The binder covered a mostly β-strand surface of a DUF3850 domain-containing protein from Micromonosporaceae, where a charged stretch of arginine and aspartates lay alongside exposed aromatic and aliphatic side chains.

Target sequence: MRNDPLVKVGDTVSLNTGDYCYGLGRLVLRVTRVDDGAQHPGIEWVHLVGVEVVGGEDQRFRSIVVRADALRRPGAVTRPARRRP

Starting antibody Fv: VH: EVQLVESGGGLVQPGGSLRLSCAASGFTFSSYAMNWVRQAPGKGLEWVGEISKKARSYTTHYAESVKGRFTISRDDSKNSLYLQMNSLKTEDTAVYYCARLDYYREGFPYYYLGFDPWGQGTTVTVSS VL: DIVMTQTPLSLSVTPGQPASISCKSSQSLLDFAGKNQLNWVLQKPGQSPQRLIYEASNRSSGVPDRFSGSGSGTDFTLKISRVEAEDVGVYYCMQTLGFYTFGQGTKLEIK

Co-folded model of the target and the binder:
Amino acid sequence: MRNDPLVKVGDTVSLNTGDYCYGLGRLVLRVTRVDDGAQHPGIEWVHLVGVEVVGGEDQRFRSIVVRADALRRPGAVTRPARRRP
Amino acid sequence: EVQLVESGGGLVQPGGSLRLSCAASGFTFSSYAMNWVRQAPGKGLEWVGEISKKARSYTTHYAESVKGRFTISRDDSKNSLYLQMNSLKTEDTAVYYCARLDYYREGFPYYYLGFDPWGQGTTVTVSS
Amino acid sequence: DIVMTQTPLSLSVTPGQPASISCKSSQSLLDFAGKNQLNWVLQKPGQSPQRLIYEASNRSSGVPDRFSGSGSGTDFTLKISRVEAEDVGVYYCMQTLGFYTFGQGTKLEIK
């Protein structure tokens, strides 16, 4: 019963327009930083920084604020395969 | 007064190890992410790495040039930040600064404001 | 990585005259709130770096109002309206959007 984070550094998140603040379409982001977004009643937010991915290619850094319930949606967060030799 | 004081610099041979410390005072250390930045003689500033605050589970991030060789840690009970440097190279010769990641928050969201304050630096010389 | 490019790399200024330093980033530094994640940092001779400007245009506490920052997105400028002897040092721009990258530095000297 540990506190598992909704998202970790290294995860890839797949988001739609309504999932993040000022969203302008589908966004795939490989997460490089996770931070708390806000302490507003009724809505939990997560601040993410990461690299936008288009067609499997890294594009640019993005800073976004995402609804926590969007991260809980099945398939929204993809963890990288373990890279142990 | 908010202060950061580095220590532990010195002369070390290539392949050696050295541990730097940064003592913090005048602020709630556990509430801030902390950084190491270095400056080679006659050169510019180069970010080395960051360790997040307790609330972010002390995650660490490193510049590619040091990844796998350097480890950042902290002890909030001692208001101390550490840099363990292994497999040192002559290119690691520099003054090493610790720096606090400043931030502002007014409701939502958090705004990160760069480094303030910086420590006074400790010199690491890697030479045969 | 986000590359920061400063011009000029060296600047020699008569006391009382203005100075201007340019910084360009390899991508936009605007964050989710429309804030520019750009700092200006000064290192005076023999001293530690100190933050001058955050979010492109906000002066840190204690920084004289002769220092001003401007610009947005990828192009940023630091201006000193009237250079004083105490302003000598190396000025760095630094992005804070994707961890941290510094420009090469601009050395300001008095002539």

Residues are numbered sequentially along each chain, not by an antibody scheme. All structures and binding outcomes here were computed predictions, not measurements.

At the start, heavy-chain Glu50, Arg56 and Tyr112 met the target's charged stretch from Arg33 to Asp36. The light chain gathered around target Phe61 and laid its own Phe32 against target His47 and Ser63 to Val65.

## Mutant 1: heavy-chain Y112K

The binder bearing Y112K was predicted to engage the target far less tightly than the starting design. In CDR-H3, Tyr112 had rested against target Asp35 and hydrogen-bonded to it. The mutant could not be placed reliably, but lysine's complementary charge apparently did not replace the ring and hydroxyl.

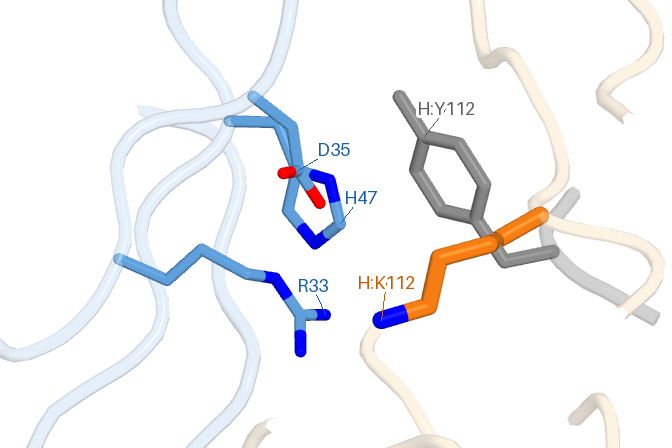
Heavy-chain Y112K near target Arg33, Asp35 and His47, with the old side chain gray, the new one orange and target residues blue. These views use one predicted model apiece and draw its polar contacts as dashes; the text goes by what most predictions agree on, which may be fewer bonds.

## Mutant 2: light-chain F32D and L97F

The computed affinity conferred by this pair trailed that of the running best. Phe32 in CDR-L1 had covered target His47, Ser63, Ile64 and Val65, while Leu97 in CDR-L3 touched target Phe61. No dependable structure emerged. Aspartate may have suited that partly nonpolar patch poorly, though either substitution could have been responsible.

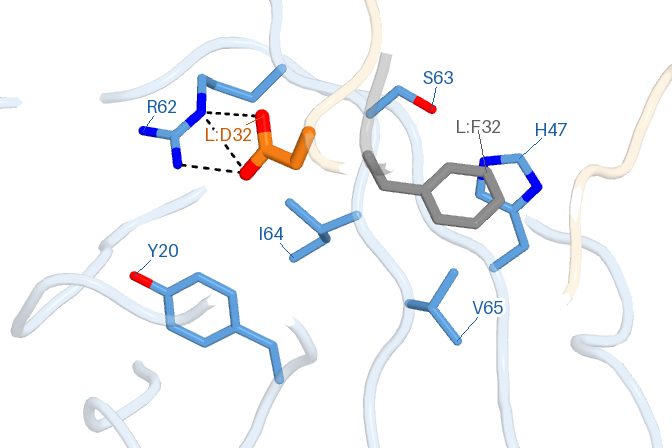
Light-chain F32D near target His47, Ser63, Ile64 and Val65.

## Mutant 3: heavy-chain R105Y and F108M

There was reason to expect that these CDR-H3 substitutions made binding weaker. Arg105 had hydrogen-bonded to target Gln39, and Phe108 had lain across target Gly37, Ala38, Trp45 and Val65. With the mutant's placement uncertain, it was unclear which interaction was missed.

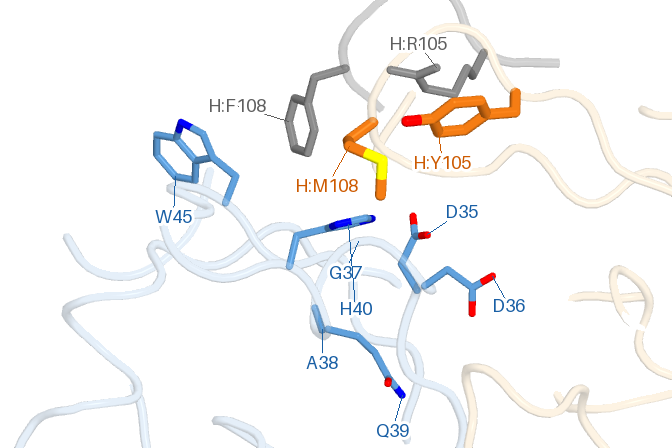
Heavy-chain R105Y and F108M near target Gly37, Ala38, Gln39 and Trp45.

## Mutant 4: heavy-chain K53L and light-chain L97I

What this pair did to predicted binding was weaken it. Heavy-chain Lys53 had held no steady contact, whereas light-chain Leu97 had leaned on target Phe61. Losing a positive charge or moving the side-chain branch nearer the backbone might have mattered, but the modelled complex was too uncertain to tell.

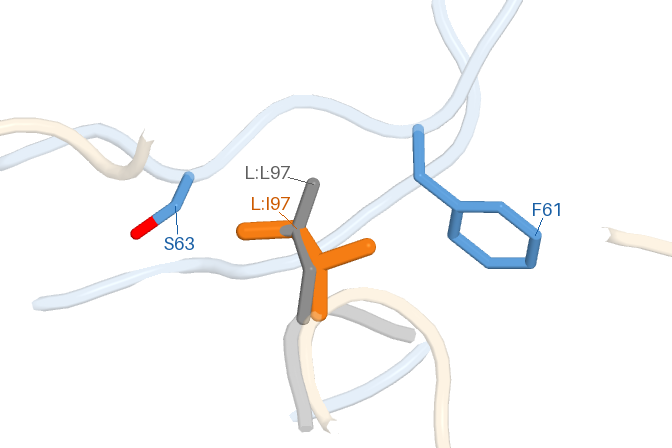
Light-chain L97I near target Phe61 and Ser63.

## Mutant 5: light-chain A33E and G98A

The binder bearing A33E and G98A was predicted to engage the target far more tightly than the running best. In CDR-L1, Glu33 reached target Tyr22, where alanine had made no lasting contact. In CDR-L3, Ala98 settled against target Phe61, which glycine had only grazed.

Elsewhere, heavy-chain Phe108 and Pro109 picked up target Cys21 and Val65, respectively, while contacts with target Val9, Thr32 and His47 lapsed. Better packing on the target's aromatic rings plausibly helped, although neither substitution was isolated. Both were carried forward.

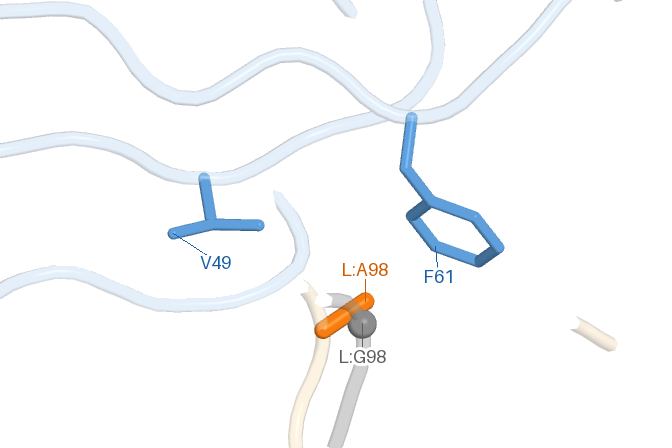
Light-chain G98A near target Val49 and Phe61.

## Mutant 6: light-chain A98Y

The modelled affinity with A98Y fell far below that of the new running best. Alanine's methyl group had fitted against target Phe61, and the tyrosine mutant gave no trustworthy arrangement. The much larger side chain was probably hard to accommodate there.

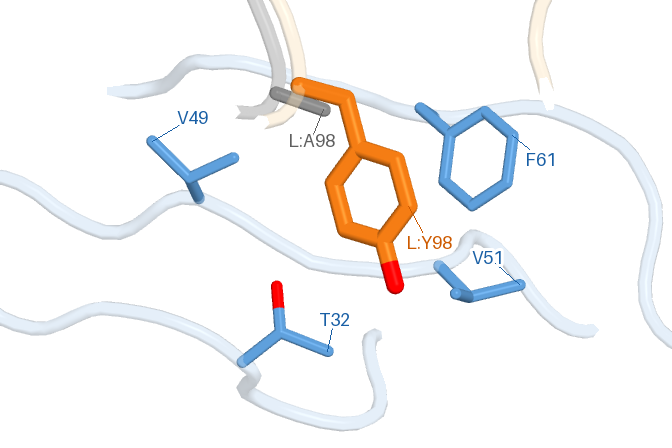
Light-chain A98Y near target Thr32, Val49, Val51 and Phe61.

## Mutant 7: light-chain L97K and A98V

These CDR-L3 substitutions were expected to make binding much weaker. Leu97 had by now only skimmed target Val49, Phe61 and Ser63, while Ala98 sat against Phe61. The new contacts could not be established. A charge beside nonpolar residues and crowding by a branched valine were both plausible causes.

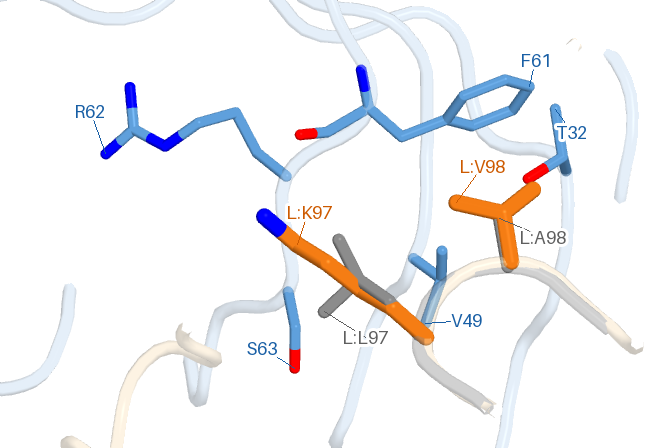
Light-chain L97K and A98V, laid onto the earlier design's pose, near target Val49, Phe61 and Ser63.

## Mutant 8: heavy-chain F108L and light-chain E33M

This pair left predicted binding about as it was, and was not kept. Heavy-chain Phe108 had contacted target Cys21 and Ala38, whereas leucine merely brushed Ala38. Light-chain Met33 lay on target Tyr22 as glutamate had, suggesting that this contact depended more on reach than on charge. Heavy-chain Arg56 lost polar bonds while packing grew elsewhere, so opposing effects may have cancelled.

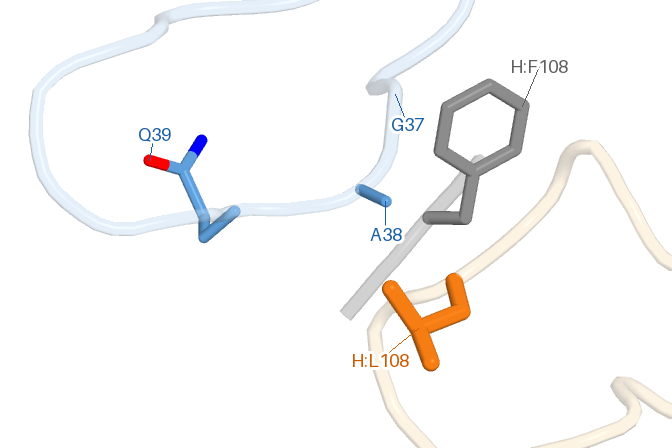
Heavy-chain F108L near target Gly37, Ala38 and Gln39, with the old binder laid onto the new pose.

## Mutant 9: heavy-chain P109I

The binder bearing P109I was predicted to hold the target less tightly than the running best. Pro109 had touched target Gly37 and Val65, and isoleucine retained only Val65. Heavy-chain Phe108 also left target Cys21, and heavy-chain Arg56 lost its packing and salt bridge with target Asp35. Proline's rigid ring may have kept CDR-H3 in a shape that supported these contacts.

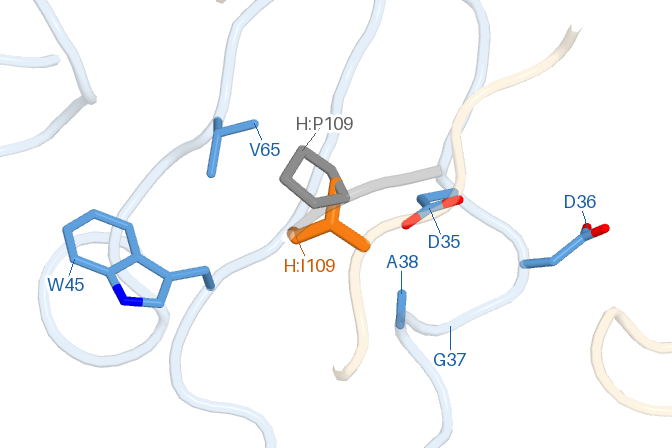
Heavy-chain P109I near target Asp35, Gly37, Trp45 and Val65.

## Mutant 10: light-chain D31G

The computed affinity conferred by D31G exceeded that of the running best, and the substitution was carried forward. Aspartate and glycine alike made only glancing contact with target Ser63. However, neighbouring light-chain Phe32 gave up its backbone hydrogen bond to Ser63 and reached target Cys21 and Tyr22, while heavy-chain Tyr112 gained target Arg33. Glycine may have let CDR-L1 settle differently, or removed an unhelpful charge.

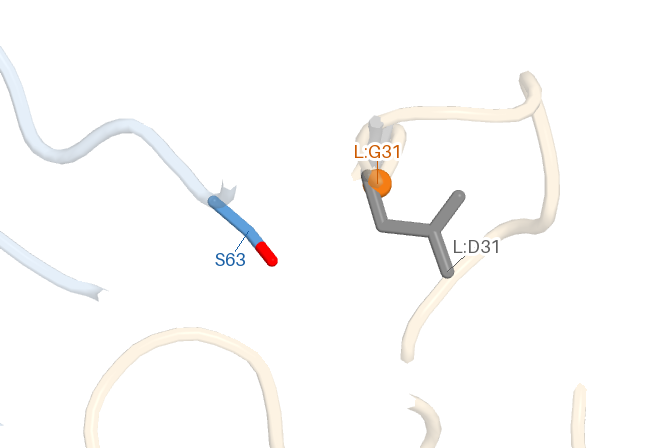
Light-chain D31G near target Ser63.

## Mutant 11: heavy-chain R56M and Y110S

There was reason to expect that this pair made binding stronger, and both substitutions were kept. In CDR-H2, Arg56 had formed a salt bridge with target Asp36 and a hydrogen bond to the backbone of target Val34. Methionine forfeited those bonds but lay along Val34, Asp35 and Asp36.

In CDR-H3, Tyr110 had rested on target Gly37, whereas serine lightly touched target Asp36 and His47. Light-chain Phe32 regained its backbone bond to target Ser63. The benefit could have come from methionine's packing, the room left by serine, or both.

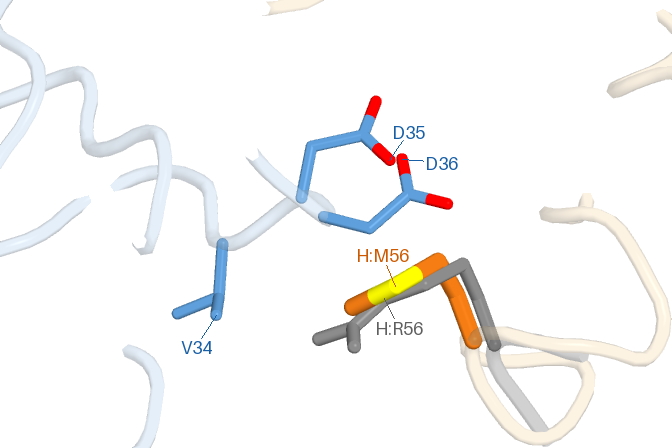
Heavy-chain R56M near target Val34, Asp35 and Asp36.

## Mutant 12: heavy-chain G107R

What G107R did to modelled binding was weaken it. Glycine had grazed target Ala38, and arginine found no stable partner. Heavy-chain Phe108 and Pro109 took up contact with target His47 as heavy-chain Tyr112 lost it, and light-chain Phe32 lost its bond to target Ser63 and its packing on Ile64. This suggested an unfavorable rearrangement of CDR-H3.

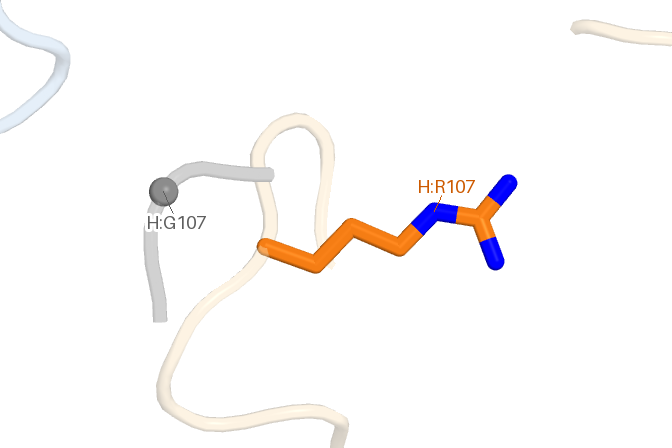
Heavy-chain G107R, with the old binder laid onto the new pose and no target residue near enough to draw.

## Mutant 13: heavy-chain Y112Q

The binder bearing Y112Q was predicted to engage the target far less tightly than the running best. Tyrosine had spanned target Arg33, Asp35 and His47 and hydrogen-bonded to Asp35, but glutamine scarcely reached Arg33. As with lysine earlier, a flexible polar side chain seemed a poor replacement for a broad ring carrying a hydroxyl.

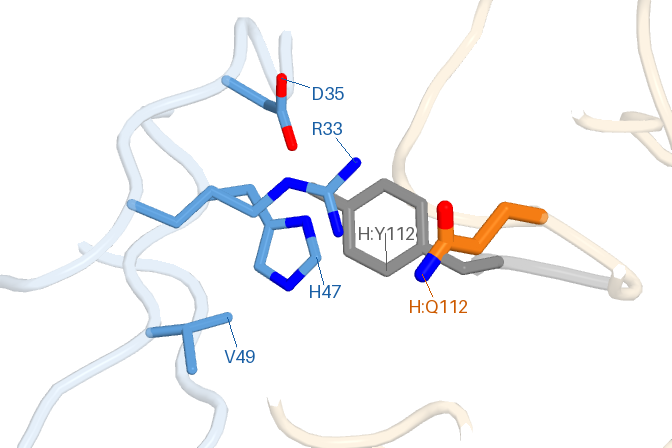
Heavy-chain Y112Q near target Arg33, Asp35, His47 and Val49.

## Mutant 14: light-chain A98Y and F99Q

The predicted affinity conferred by this pair trailed that of the running best by a wide margin. Tyr98 kept alanine's contact with target Phe61 and added target Val49, while Gln99 lost phenylalanine's packing on target Arg33. A98Y alone had already fared badly in an earlier background, so its bulk was a likely cause despite the added contact. The cost of F99Q remained unresolved.

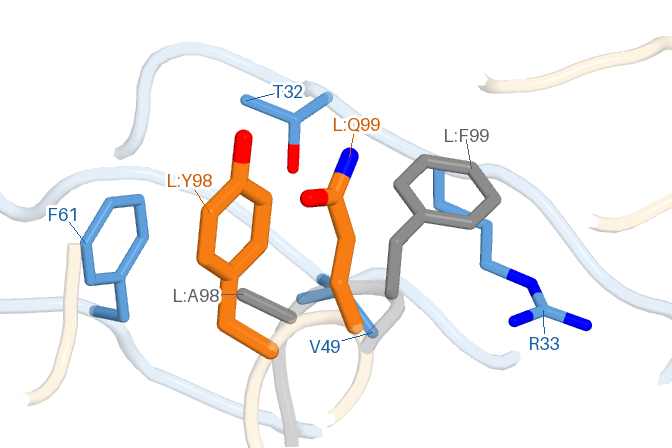
Light-chain A98Y and F99Q near target Thr32, Arg33, Val49 and Phe61.

## Mutant 15: light-chain F32K

F32K was expected to make binding weaker. Phe32 had covered target Ile64 and Val65 and shared a backbone hydrogen bond with target Ser63. Lysine kept Val65 and both touched and hydrogen-bonded to target His47, but lost the other interactions. Together with the earlier aspartate mutant, this suggested that the patch preferred a nonpolar ring to either charge.

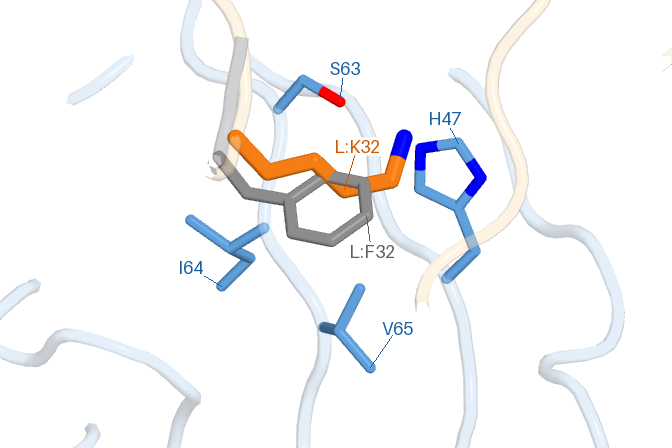
Light-chain F32K near target His47, Ser63, Ile64 and Val65.

## The best design and what the target favored

Mutant 11 was the best overall, with a confidently modelled interface and far stronger predicted binding than the start. It carried heavy-chain R56M and Y110S with light-chain D31G, A33E and G98A.

Final sequence: VH: EVQLVESGGGLVQPGGSLRLSCAASGFTFSSYAMNWVRQAPGKGLEWVGEISKKAMSYTTHYAESVKGRFTISRDDSKNSLYLQMNSLKTEDTAVYYCARLDYYREGFPSYYLGFDPWGQGTTVTVSS VL: DIVMTQTPLSLSVTPGQPASISCKSSQSLLGFEGKNQLNWVLQKPGQSPQRLIYEASNRSSGVPDRFSGSGSGTDFTLKISRVEAEDVGVYYCMQTLAFYTFGQGTKLEIK

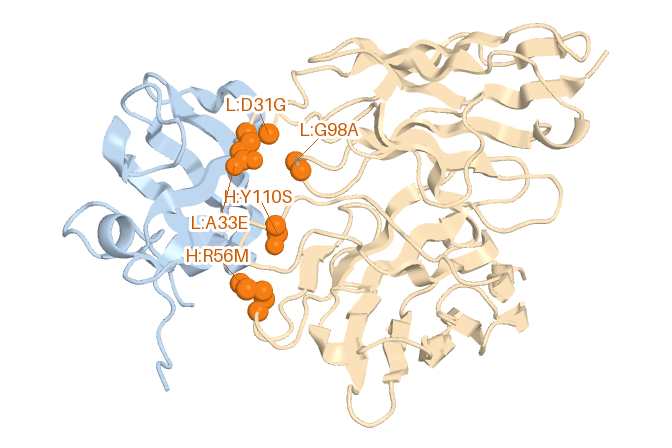
The whole final complex, with the target pale blue, the binder pale orange and side chains that differ from the start as orange spheres.

On the target's charged stretch, the predictions most clearly favored heavy-chain Tyr112, which combined packing with a hydrogen bond to Asp35. Heavy-chain Glu50 and Lys53 formed salt bridges with target Arg33 and Asp36, respectively, and light-chain Phe99 and Tyr100 also held Arg33. Heavy-chain position 56 needed no salt bridge when methionine was paired with Ser110.

Around target Phe61, they favored a small alanine at light-chain position 98 beside Leu97, supported by the untested light-chain Ile2 and Gln27. In CDR-L1, they favored Gly31, aromatic Phe32 against target Ile64 and Val65, and a side chain at position 33 long enough to reach target Tyr22.

The predictions argued against flexible polar replacements for heavy-chain Tyr112, bulk at light-chain position 98 and charge at light-chain position 32. They also favored keeping heavy-chain Gly107 and Pro109, whose value probably lay in shaping the loop.